A histidine sits among the acidic side chains of a helix on dynein light chain from Digenea, and the starting nanobody (VHH) lies across it.

Target sequence: MDERKAVIKVCELDERVADEAIHEAAYALDKYQDSKEVADHLKKYFDKKYERTWHCIIGNNFGSSITHGERGLLHFTLDNRTFLLYKWG

Starting nanobody: EVQLLESGGGEVQPGGSLRLSCAASGFTFSNYYMSWYRQAPGKQREWVSTISADGDTQYAESVKGRFTISRDNAKNTLYLQMSSLRAEDTAVYYCAAMIYDPTLGLLKQYWGQGTLVTVKP

Predicted starting complex, target first:
């Protein structure tokens, strides 16, 4: 069995919404080679389904300092990449 | 224990149809995305289709218009209706989901054992 794991670092989303974000990330990673396309998929998905505005950063190693809205932050790892998804604006 | 059990595979002529099923247990099925993947001999496993908890669907370009993913949350069952089958669709088809494991504190990908679909030349 090939194991794929998502490790949640910080979650300020409802559990179902966080699961949705992680599954959409897994789908995008399977579909796209470029991290920008993966990030764009997540941002657009959340902008369409939830209140605007969402932002997504993907990398291996980065520092961040951001402001986010209520129930608007998910920080997790998947496939050795770090995802920062947040709502602001 | 999470279990995913595929069924419905078999041999079919080109242009034929098959319906695959995946019986799910050991988690709250209705809360999770479910996916189909396939693996042809000598090739890497490839994504086929995904259905969200809310029923939104996505498809690989190679199957779009020919395959339909669906779910029945009352029966904890995932389906893949395959139509207009081609030789290139010959593969072992796998049911998959990324499911929260409270013991590990993370989401983990689970796979079924697969069901073989053979499209005769």
């Amino acid at each position: 069995m090939d194991e794929r794991k998502a490790v949640i670092k910080v979650c300020e989303l409802d559990e179902r919404v966080a699961d949705e974000a992680i599954h959409e990330a897994a789908y995008a990673l399977d579909k796209y080679q470029d991290s920008k396309e993966v990030a764009d998929h997540l941002k657009k998905y959340f902008d369409k389904k939830y209140e605007r505005t969402w932002h997504c950063i993907i990398g291996n190693n980065f520092g961040s300092s951001i402001t986010h809205g209520e129930r608007g932050l998910l920080h997790f790892t998947l496939d050795n990449r770090t995802f920062l998804l947040y709502k602001w604006g | 224990e999470v279990q995913l059990l595929e069924s419905g595979g078999g041999e079919v002529q080109p242009g034929g149809s098959l319906r695959l099923s995946c019986a799910a247990s050991g988690f709250t099925f209705s809360n999770y995305y479910m996916s189909w993947y396939r693996q042809a001999p000598g090739k890497q496993r490839e994504w086929v289709s995904t259905i969200s908890a809310d029923g939104d669907t996505q498809y690989a370009e190679s199957v779009k218009g020919r395959f339909t993913i669906s779910r029945d949350n009352a029966k904890n069952t995932l389906y893949l209706q395959m139509s207009s089958l081609r030789a290139e669709d010959t593969a072992v088809y796998y049911c998959a989901a990324m499911i929260y494991d409270p013991t590990l504190g993370l989401l983990k990908q689970y796979w079924g054992q697969g069901t073989l679909v053979t499209v005769k030349p």

That histidine is the target's H23, touched by the binder's Y33 in CDR1 and M98 in CDR3. CDR2 meets charged residues nearby, while CDR3 pairs with the target's N-terminal strand. Numbering is sequential along each chain, not by an antibody scheme.

All structures and binding outcomes here are computed by a model, not measured. Each round makes substitutions in the parent, the best design so far.

Q: I need a binder at least as good as the starting design. Does round 1, Q58V with L107Q, clear that bar?

A: No, it is predicted to fall short. In the parent, Q58 in CDR2 hydrogen-bonds to target E24 and rests on Y27, while L107 in CDR3 touches target I22. Valine cannot make that bond, and glutamine is less hydrophobic than leucine. Either could matter, but the variant cannot be placed reliably.

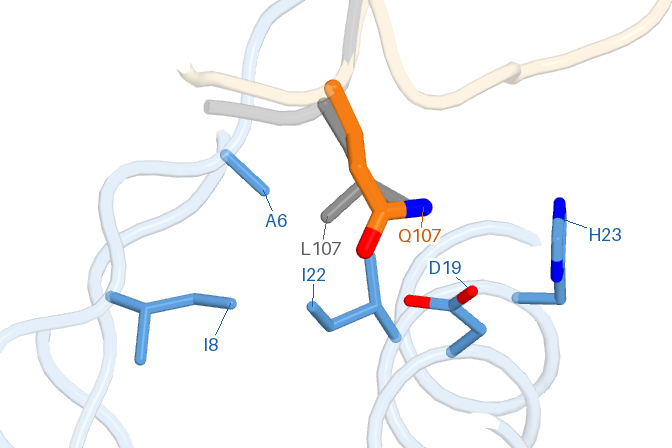
L107Q near target A6, I22 and H23, with the old side chain gray, the new one orange and target residues blue. The close-ups each come from a single predicted structure, whose polar contacts are dashed; the text follows the consensus of the predictions, so the two can differ.

Q: With Q109R in round 2, would the binder hold the target more firmly?

A: No, about as firmly as before in the prediction, so the parent stays. The binder shifts, and this CDR3 position moves its backbone hydrogen bond from target R4 to D2, adding a salt bridge there. Binder Y100 gains contacts while Y37 and M98 lose some, perhaps an even trade.

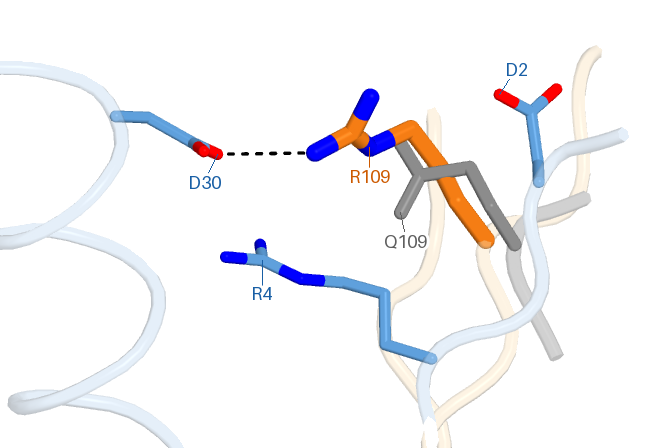
Q109R with target D2, R4 and D30, the old binder overlaid on the new pose.

Q: Which better describes round 3, D54Y with L106V: stronger than the parent, or weaker?

A: Weaker, by prediction. The parent's D54 in CDR2 forms salt bridges with target R16 and K49, and L106 in CDR3 lies against target K5 and V7. Losing the charge or shortening the leucine might explain this, though there is no dependable structure to check.

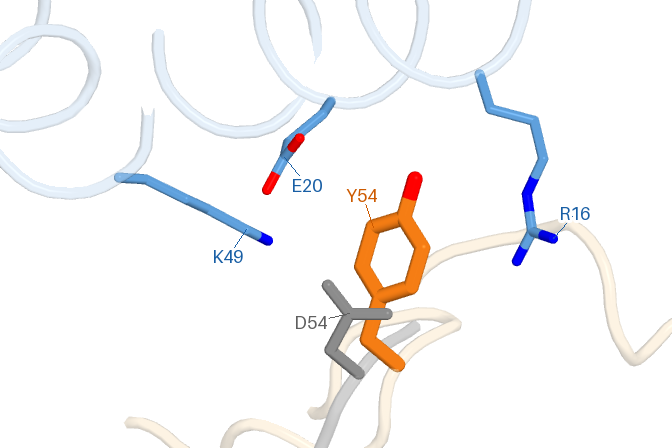
D54Y beside target R16, E20 and K49.

Q: After Y32F, Y33N and Y100F in round 4, does the nanobody bind more or less avidly?

A: Less avidly, the model suggests. Binder Y33 lies across target E20, H23 and E24 and hydrogen-bonds to E24 and Y45, whereas asparagine only grazes the helix. In a shifted pose, F32 meets target H23 instead of D19, and F100 reaches target A6 and I22. The lost Y33 contacts may outweigh these additions, but the effects are not separated.

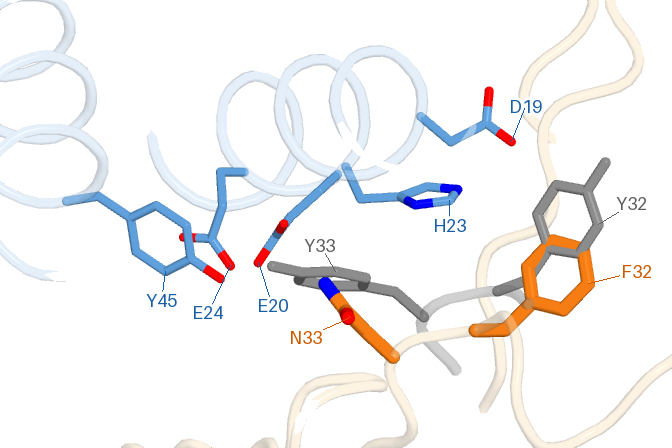
Y33N and Y32F facing target D19, E20, H23, E24 and Y45.

Q: Is the round 5 variant, Q58K with Q109T, a stronger binder?

A: Yes, it is predicted to be far stronger, and it becomes the parent. K58 turns the hydrogen bond with target E24 into a salt bridge while still resting on Y27, a plausible fit for an acidic helix. T109 bonds to the backbone of target D2 instead of R4, and binder Y100 gains contacts with target A6 and I8. The gain belongs to the pair of substitutions.

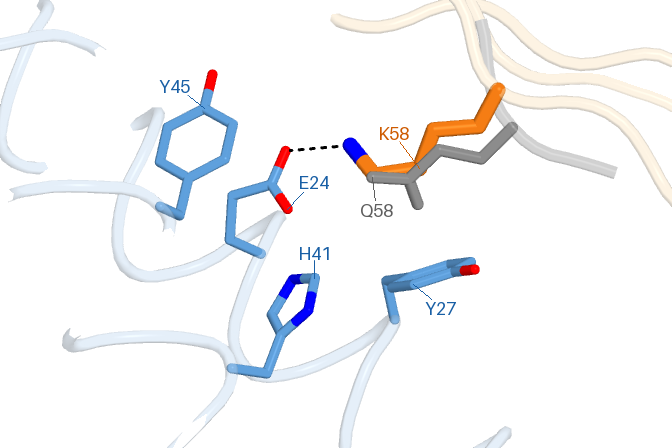
Q58K among target E24, Y27, H41 and Y45.

Q: Might you tell me whether D54G, Y100A and L107F, in round 6, make this a weaker binder?

A: Yes, a far weaker one is expected. Glycine gives up the salt bridges to target R16 and K49, and alanine removes the ring lying on target A6, I8 and I22. F107 reaches target I8, D19 and I22 as the binder shifts, apparently without making up the difference.

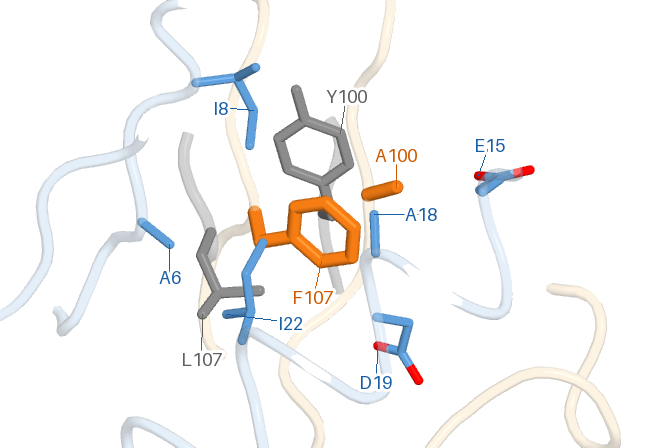
L107F and Y100A with target A6, I8, D19 and I22, the old binder overlaid on the new pose.

Q: I need to match the parent at least. Does round 7, Y33R with L107H, manage that?

A: No, its predicted binding falls far short. Arginine replaces the ring on the target helix, and polar histidine replaces the leucine against target I22. Both could disturb packing, but no trustworthy pose emerges to show how.

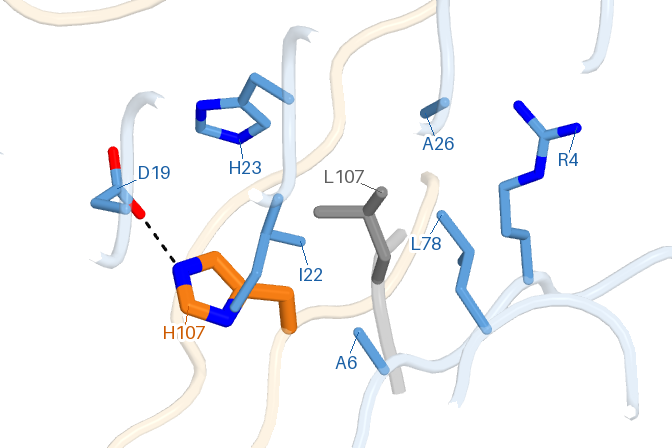
L107H near target R4, A6, I22 and H23.

Q: Would Y33T alone, in round 8, give a firmer hold on the target?

A: No, the modelled hold is less firm. Threonine still touches target H23 and makes a backbone hydrogen bond to D19, but the tyrosine's bonds to target E24 and Y45 are gone. Binder D54 also loses its salt bridge to target R16. A small hydroxyl-bearing side chain seems unable to stand in for the ring.

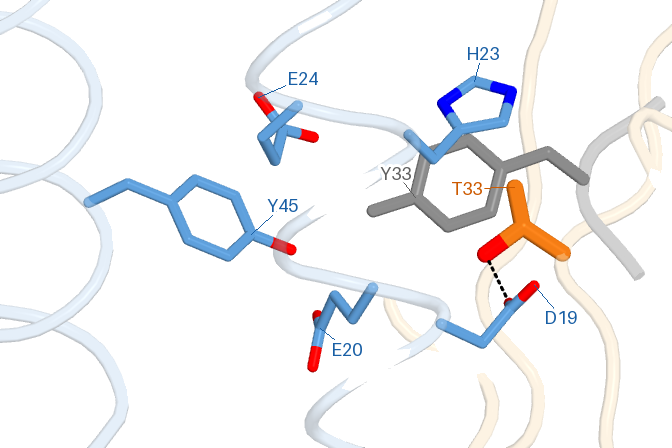
Y33T facing target D19, H23, E24 and Y45.

Q: Is K108R, in round 9, better described as stronger or weaker than the parent?

A: Stronger, as computed, and it is carried forward. Arginine at this CDR3 position keeps the lysine's salt bridge and packing with target E3 and also reaches M1. Its neighbour L107 gains contact with target R4 and H23. The broader charged group probably covers more of the target's N-terminus while preserving the charge pair.

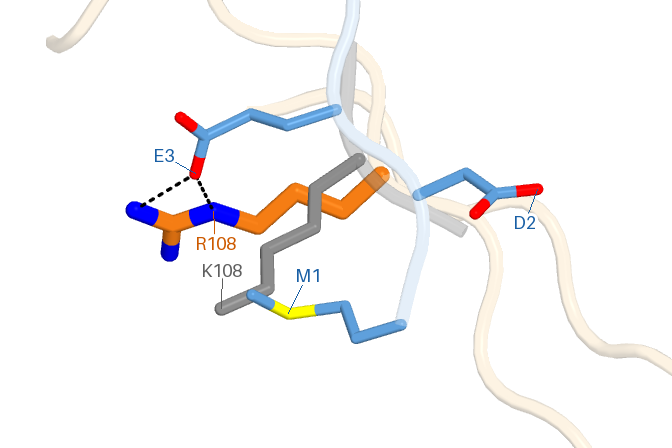
K108R beside target M1, D2 and E3.

Q: After R108L in round 10, is the target bound more or less avidly?

A: Far less avidly, it appears from the model. Leucine leaves target M1 and E3 for K5, and binder D56 loses its links to target Y45 and K49. Since lysine and arginine both pair with target E3, positive charge looks like the important property here.

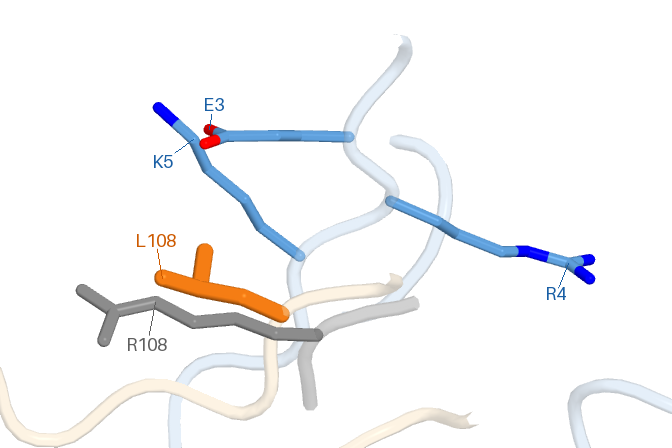
R108L with target E3, R4 and K5, the old binder overlaid on the new pose.

Q: Does round 11, with Y100R, L107H and R108P, give a stronger binder?

A: No, it is predicted to be much weaker. The substitutions replace two side chains touching target I22 and remove the charge paired with target E3. Proline may also distort the CDR3 backbone where it follows the target strand. With no reliable pose, these remain inferences.

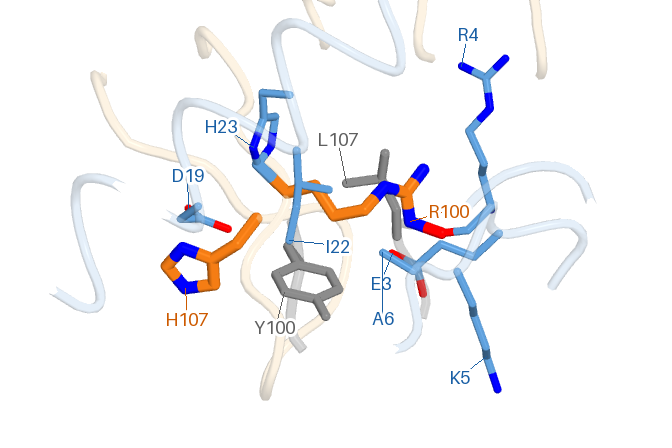
Y100R and L107H near target R4, A6, I22 and H23.

Q: Could you tell me whether M98T, in round 12, weakens the binder?

A: It is not weaker, just equivalent in the prediction, and the parent is kept. Threonine stays against target H23, although the methionine's backbone hydrogen bond to it disappears and binder Y33 loses touch with target E20. The long side chain seems dispensable.

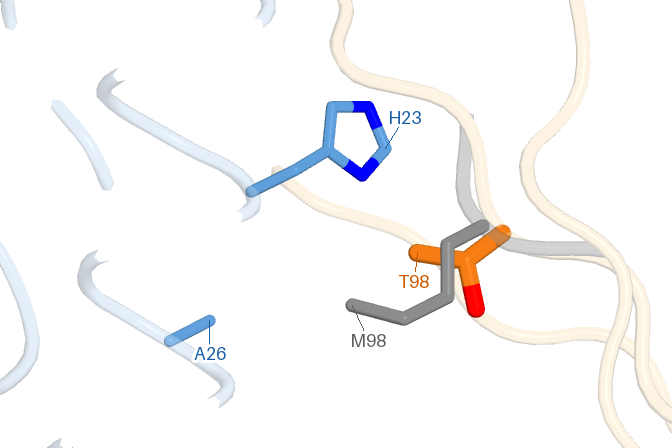
M98T beside target H23 and A26.

Q: The bar is still the parent. Does round 13, with A53K, M98T and Y110F, clear it?

A: Yes, it surpasses it in predicted binding, and all three substitutions are carried forward. In CDR2, A53 hardly reaches target R16, whereas lysine lies along it, despite their like charges, and forms a salt bridge with target D19. T98 and F110 keep their positions' packing on target H23 and M1, respectively, while binder Y33 loses contacts with target E20 and E24. The new salt bridge is a plausible cause, though A53K is not tested alone.

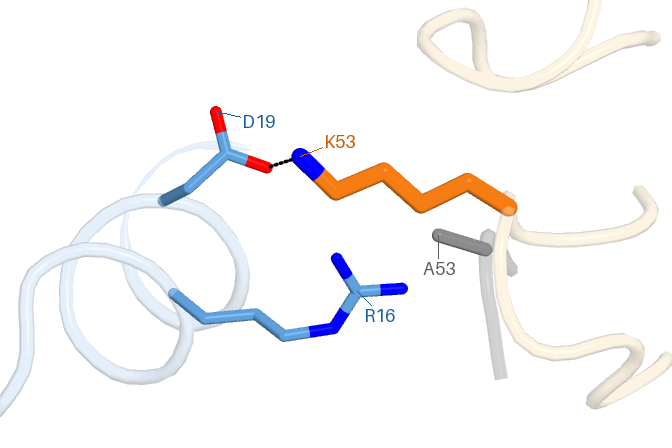
A53K beside target R16 and D19.

Q: Given I99V, T109Q and F110Y in round 14, would the binder hold on more firmly?

A: No, the computed hold is about the same, so the parent stays. Binder position 99 still only brushes target H23, 109 keeps its backbone bond to target D2, and 110 still touches target M1. A bond between backbones needs no particular side chain, which may explain the tolerance at 109.

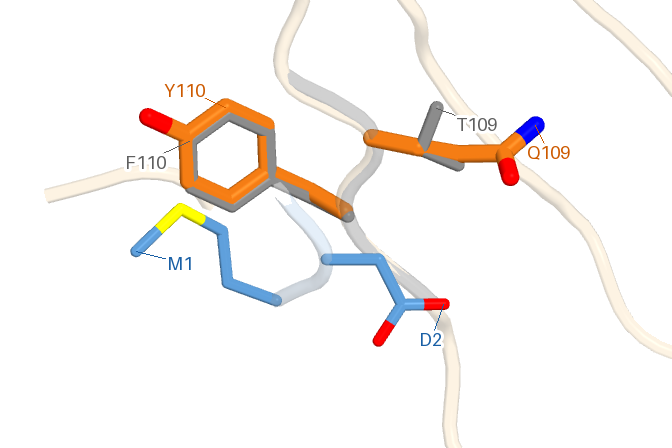
T109Q and F110Y beside target M1 and D2.

Q: Which fits round 15, Y33K with L107H: a stronger binder or a weaker one?

A: A far weaker one, by prediction. The nanobody adopts a different pose. K33 has no steady contact where tyrosine touched target H23, and H107 sits by target E51 instead of pairing with R4. Changing helix and strand contacts together may undo the original arrangement.

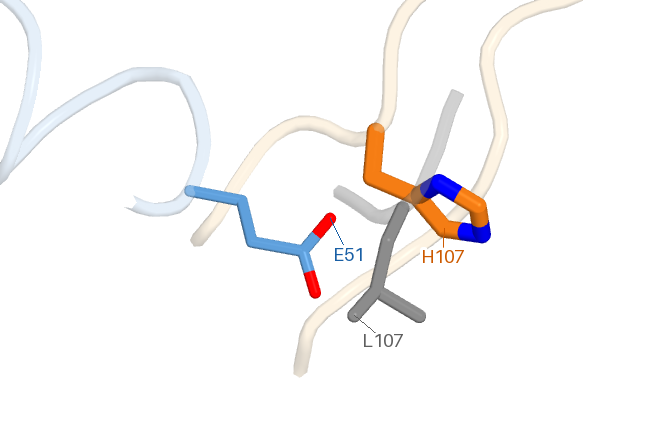
L107H with target E51, the old binder overlaid on the new pose.

Q: After L107Y alone in round 16, is binding more or less avid?

A: Much less avid, the model suggests. The parent's leucine lies against target R4 and pairs with its backbone. A larger ring with a polar tip may not fit between the target's strand and helix, but the variant's placement is too uncertain to confirm that.

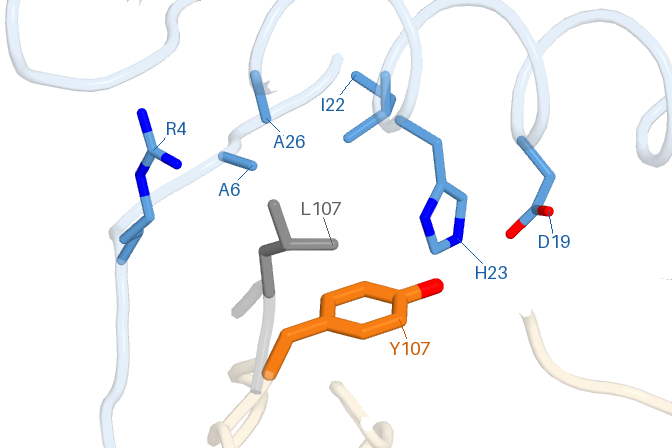
L107Y with target R4, A6, I22 and H23, the variant overlaid on the earlier design's pose.

Q: Is the L106E variant of round 17 a stronger binder?

A: No, it is expected to be far weaker. Leucine spans target E3 and K5, while glutamate keeps only the E3 contact and puts one negative charge beside another. Binder R108 also loses its salt bridge to target E3, so repulsion probably disrupts a useful neighbouring pair as well.

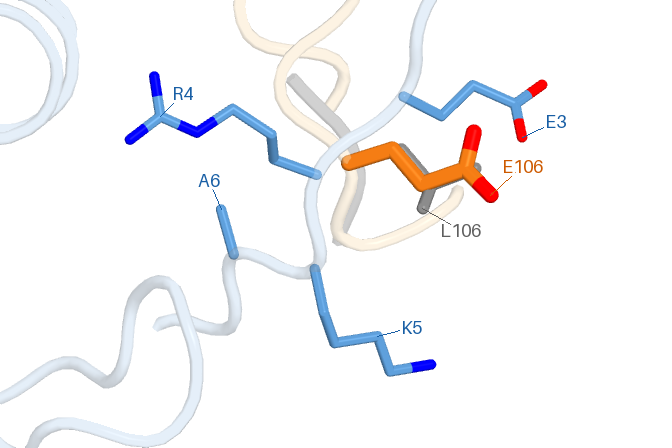
L106E beside target E3, R4, K5 and A6.

Q: I wonder whether Y33L with K53H, in round 18, makes a weaker binder?

A: Yes, far weaker as modelled. H53 touches target R16 but lacks the lysine's salt bridge to D19. L33 contacts target D19, E20 and H23, where tyrosine touches only H23, yet binder W47 and K58 come away from target Y27 and binder D54 loses its bridge to target R16. Extra local contact seems not to offset losses across the helix.

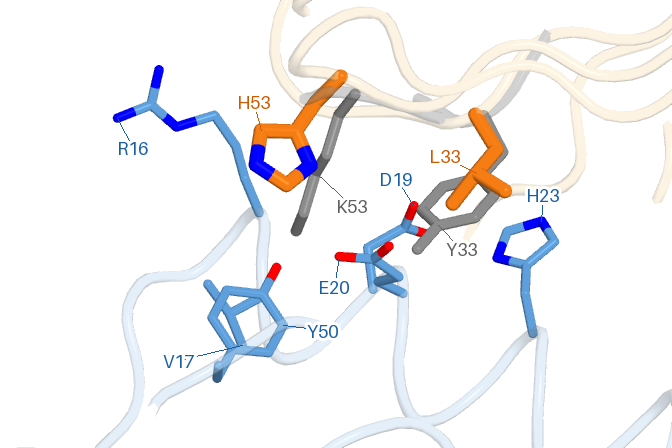
Y33L and K53H with target R16, D19, E20 and H23, the old binder overlaid on the new pose.

Q: I need something no worse than the parent. Does round 19, L107D with T109Q, qualify?

A: No, it is predicted to fall far short. The pose changes and CDR3 pairs differently with the strand: D107 bonds to the backbone of target A6 as well as R4, and Q109 bonds to target A6 and I8 instead of D2. Glutamine at 109 is tolerated in round 14, so suspicion falls on the charge replacing leucine.

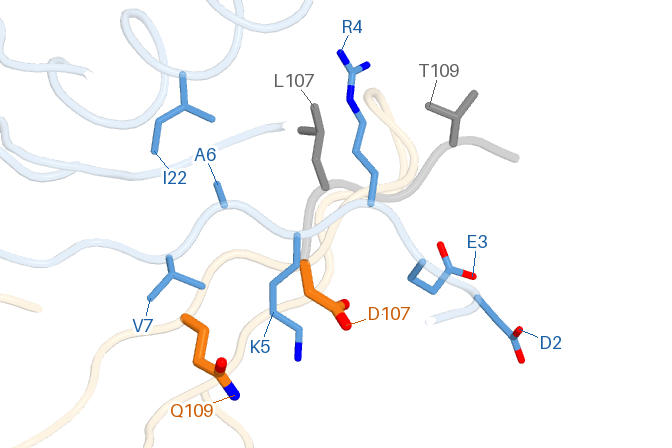
L107D and T109Q with target D2, R4, K5 and A6, the old binder overlaid on the new pose.

The best design overall comes from round 13. It carries A53K, Q58K, M98T, K108R, Q109T and Y110F, has a confidently modelled interface, and is predicted to bind far better than the start.

Its sequence: EVQLLESGGGEVQPGGSLRLSCAASGFTFSNYYMSWYRQAPGKQREWVSTISKDGDTKYAESVKGRFTISRDNAKNTLYLQMSSLRAEDTAVYYCAATIYDPTLGLLRTFWGQGTLVTVKP

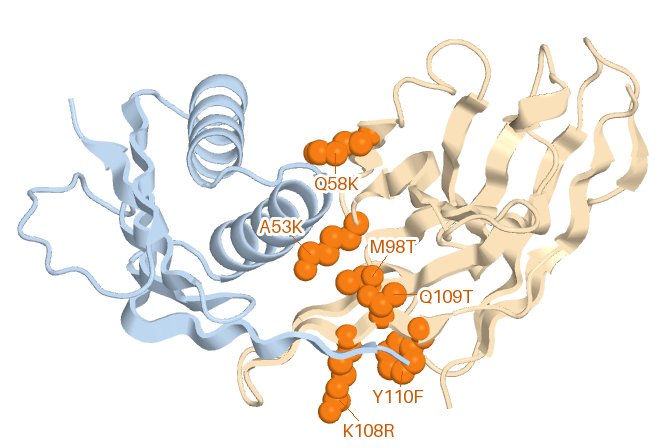
The whole final complex, with the target pale blue, the binder pale orange and side chains that differ from the start as orange spheres.

Along the target's N-terminal strand, the predictions favor a CDR3 that pairs backbone to backbone, with binder G105, L107 and T109 opposite target A6, R4 and D2. They favor leucine at 107, where every variant with a replacement fares worse, though only tyrosine is tested alone. Facing target E3, they favor a positive residue at binder 108, arginine over lysine, with leucine rather than an acid at 106.

On the target helices, they favor binder Y33 against H23, surrounded by complementary charges: binder K53, D54, D56 and K58 pair with target D19, R16, K49 and E24, respectively. Binder Y100 covers target A6, I8 and I22. Support for that ring and those charge pairs comes from contacts and combined substitutions, so it is less direct.

Binder positions 98, 99, 109 and 110 appear to allow some variation. The changes to avoid are replacing the binder's Y33 or L107, removing its charge at 108, and placing a negative charge beside target E3.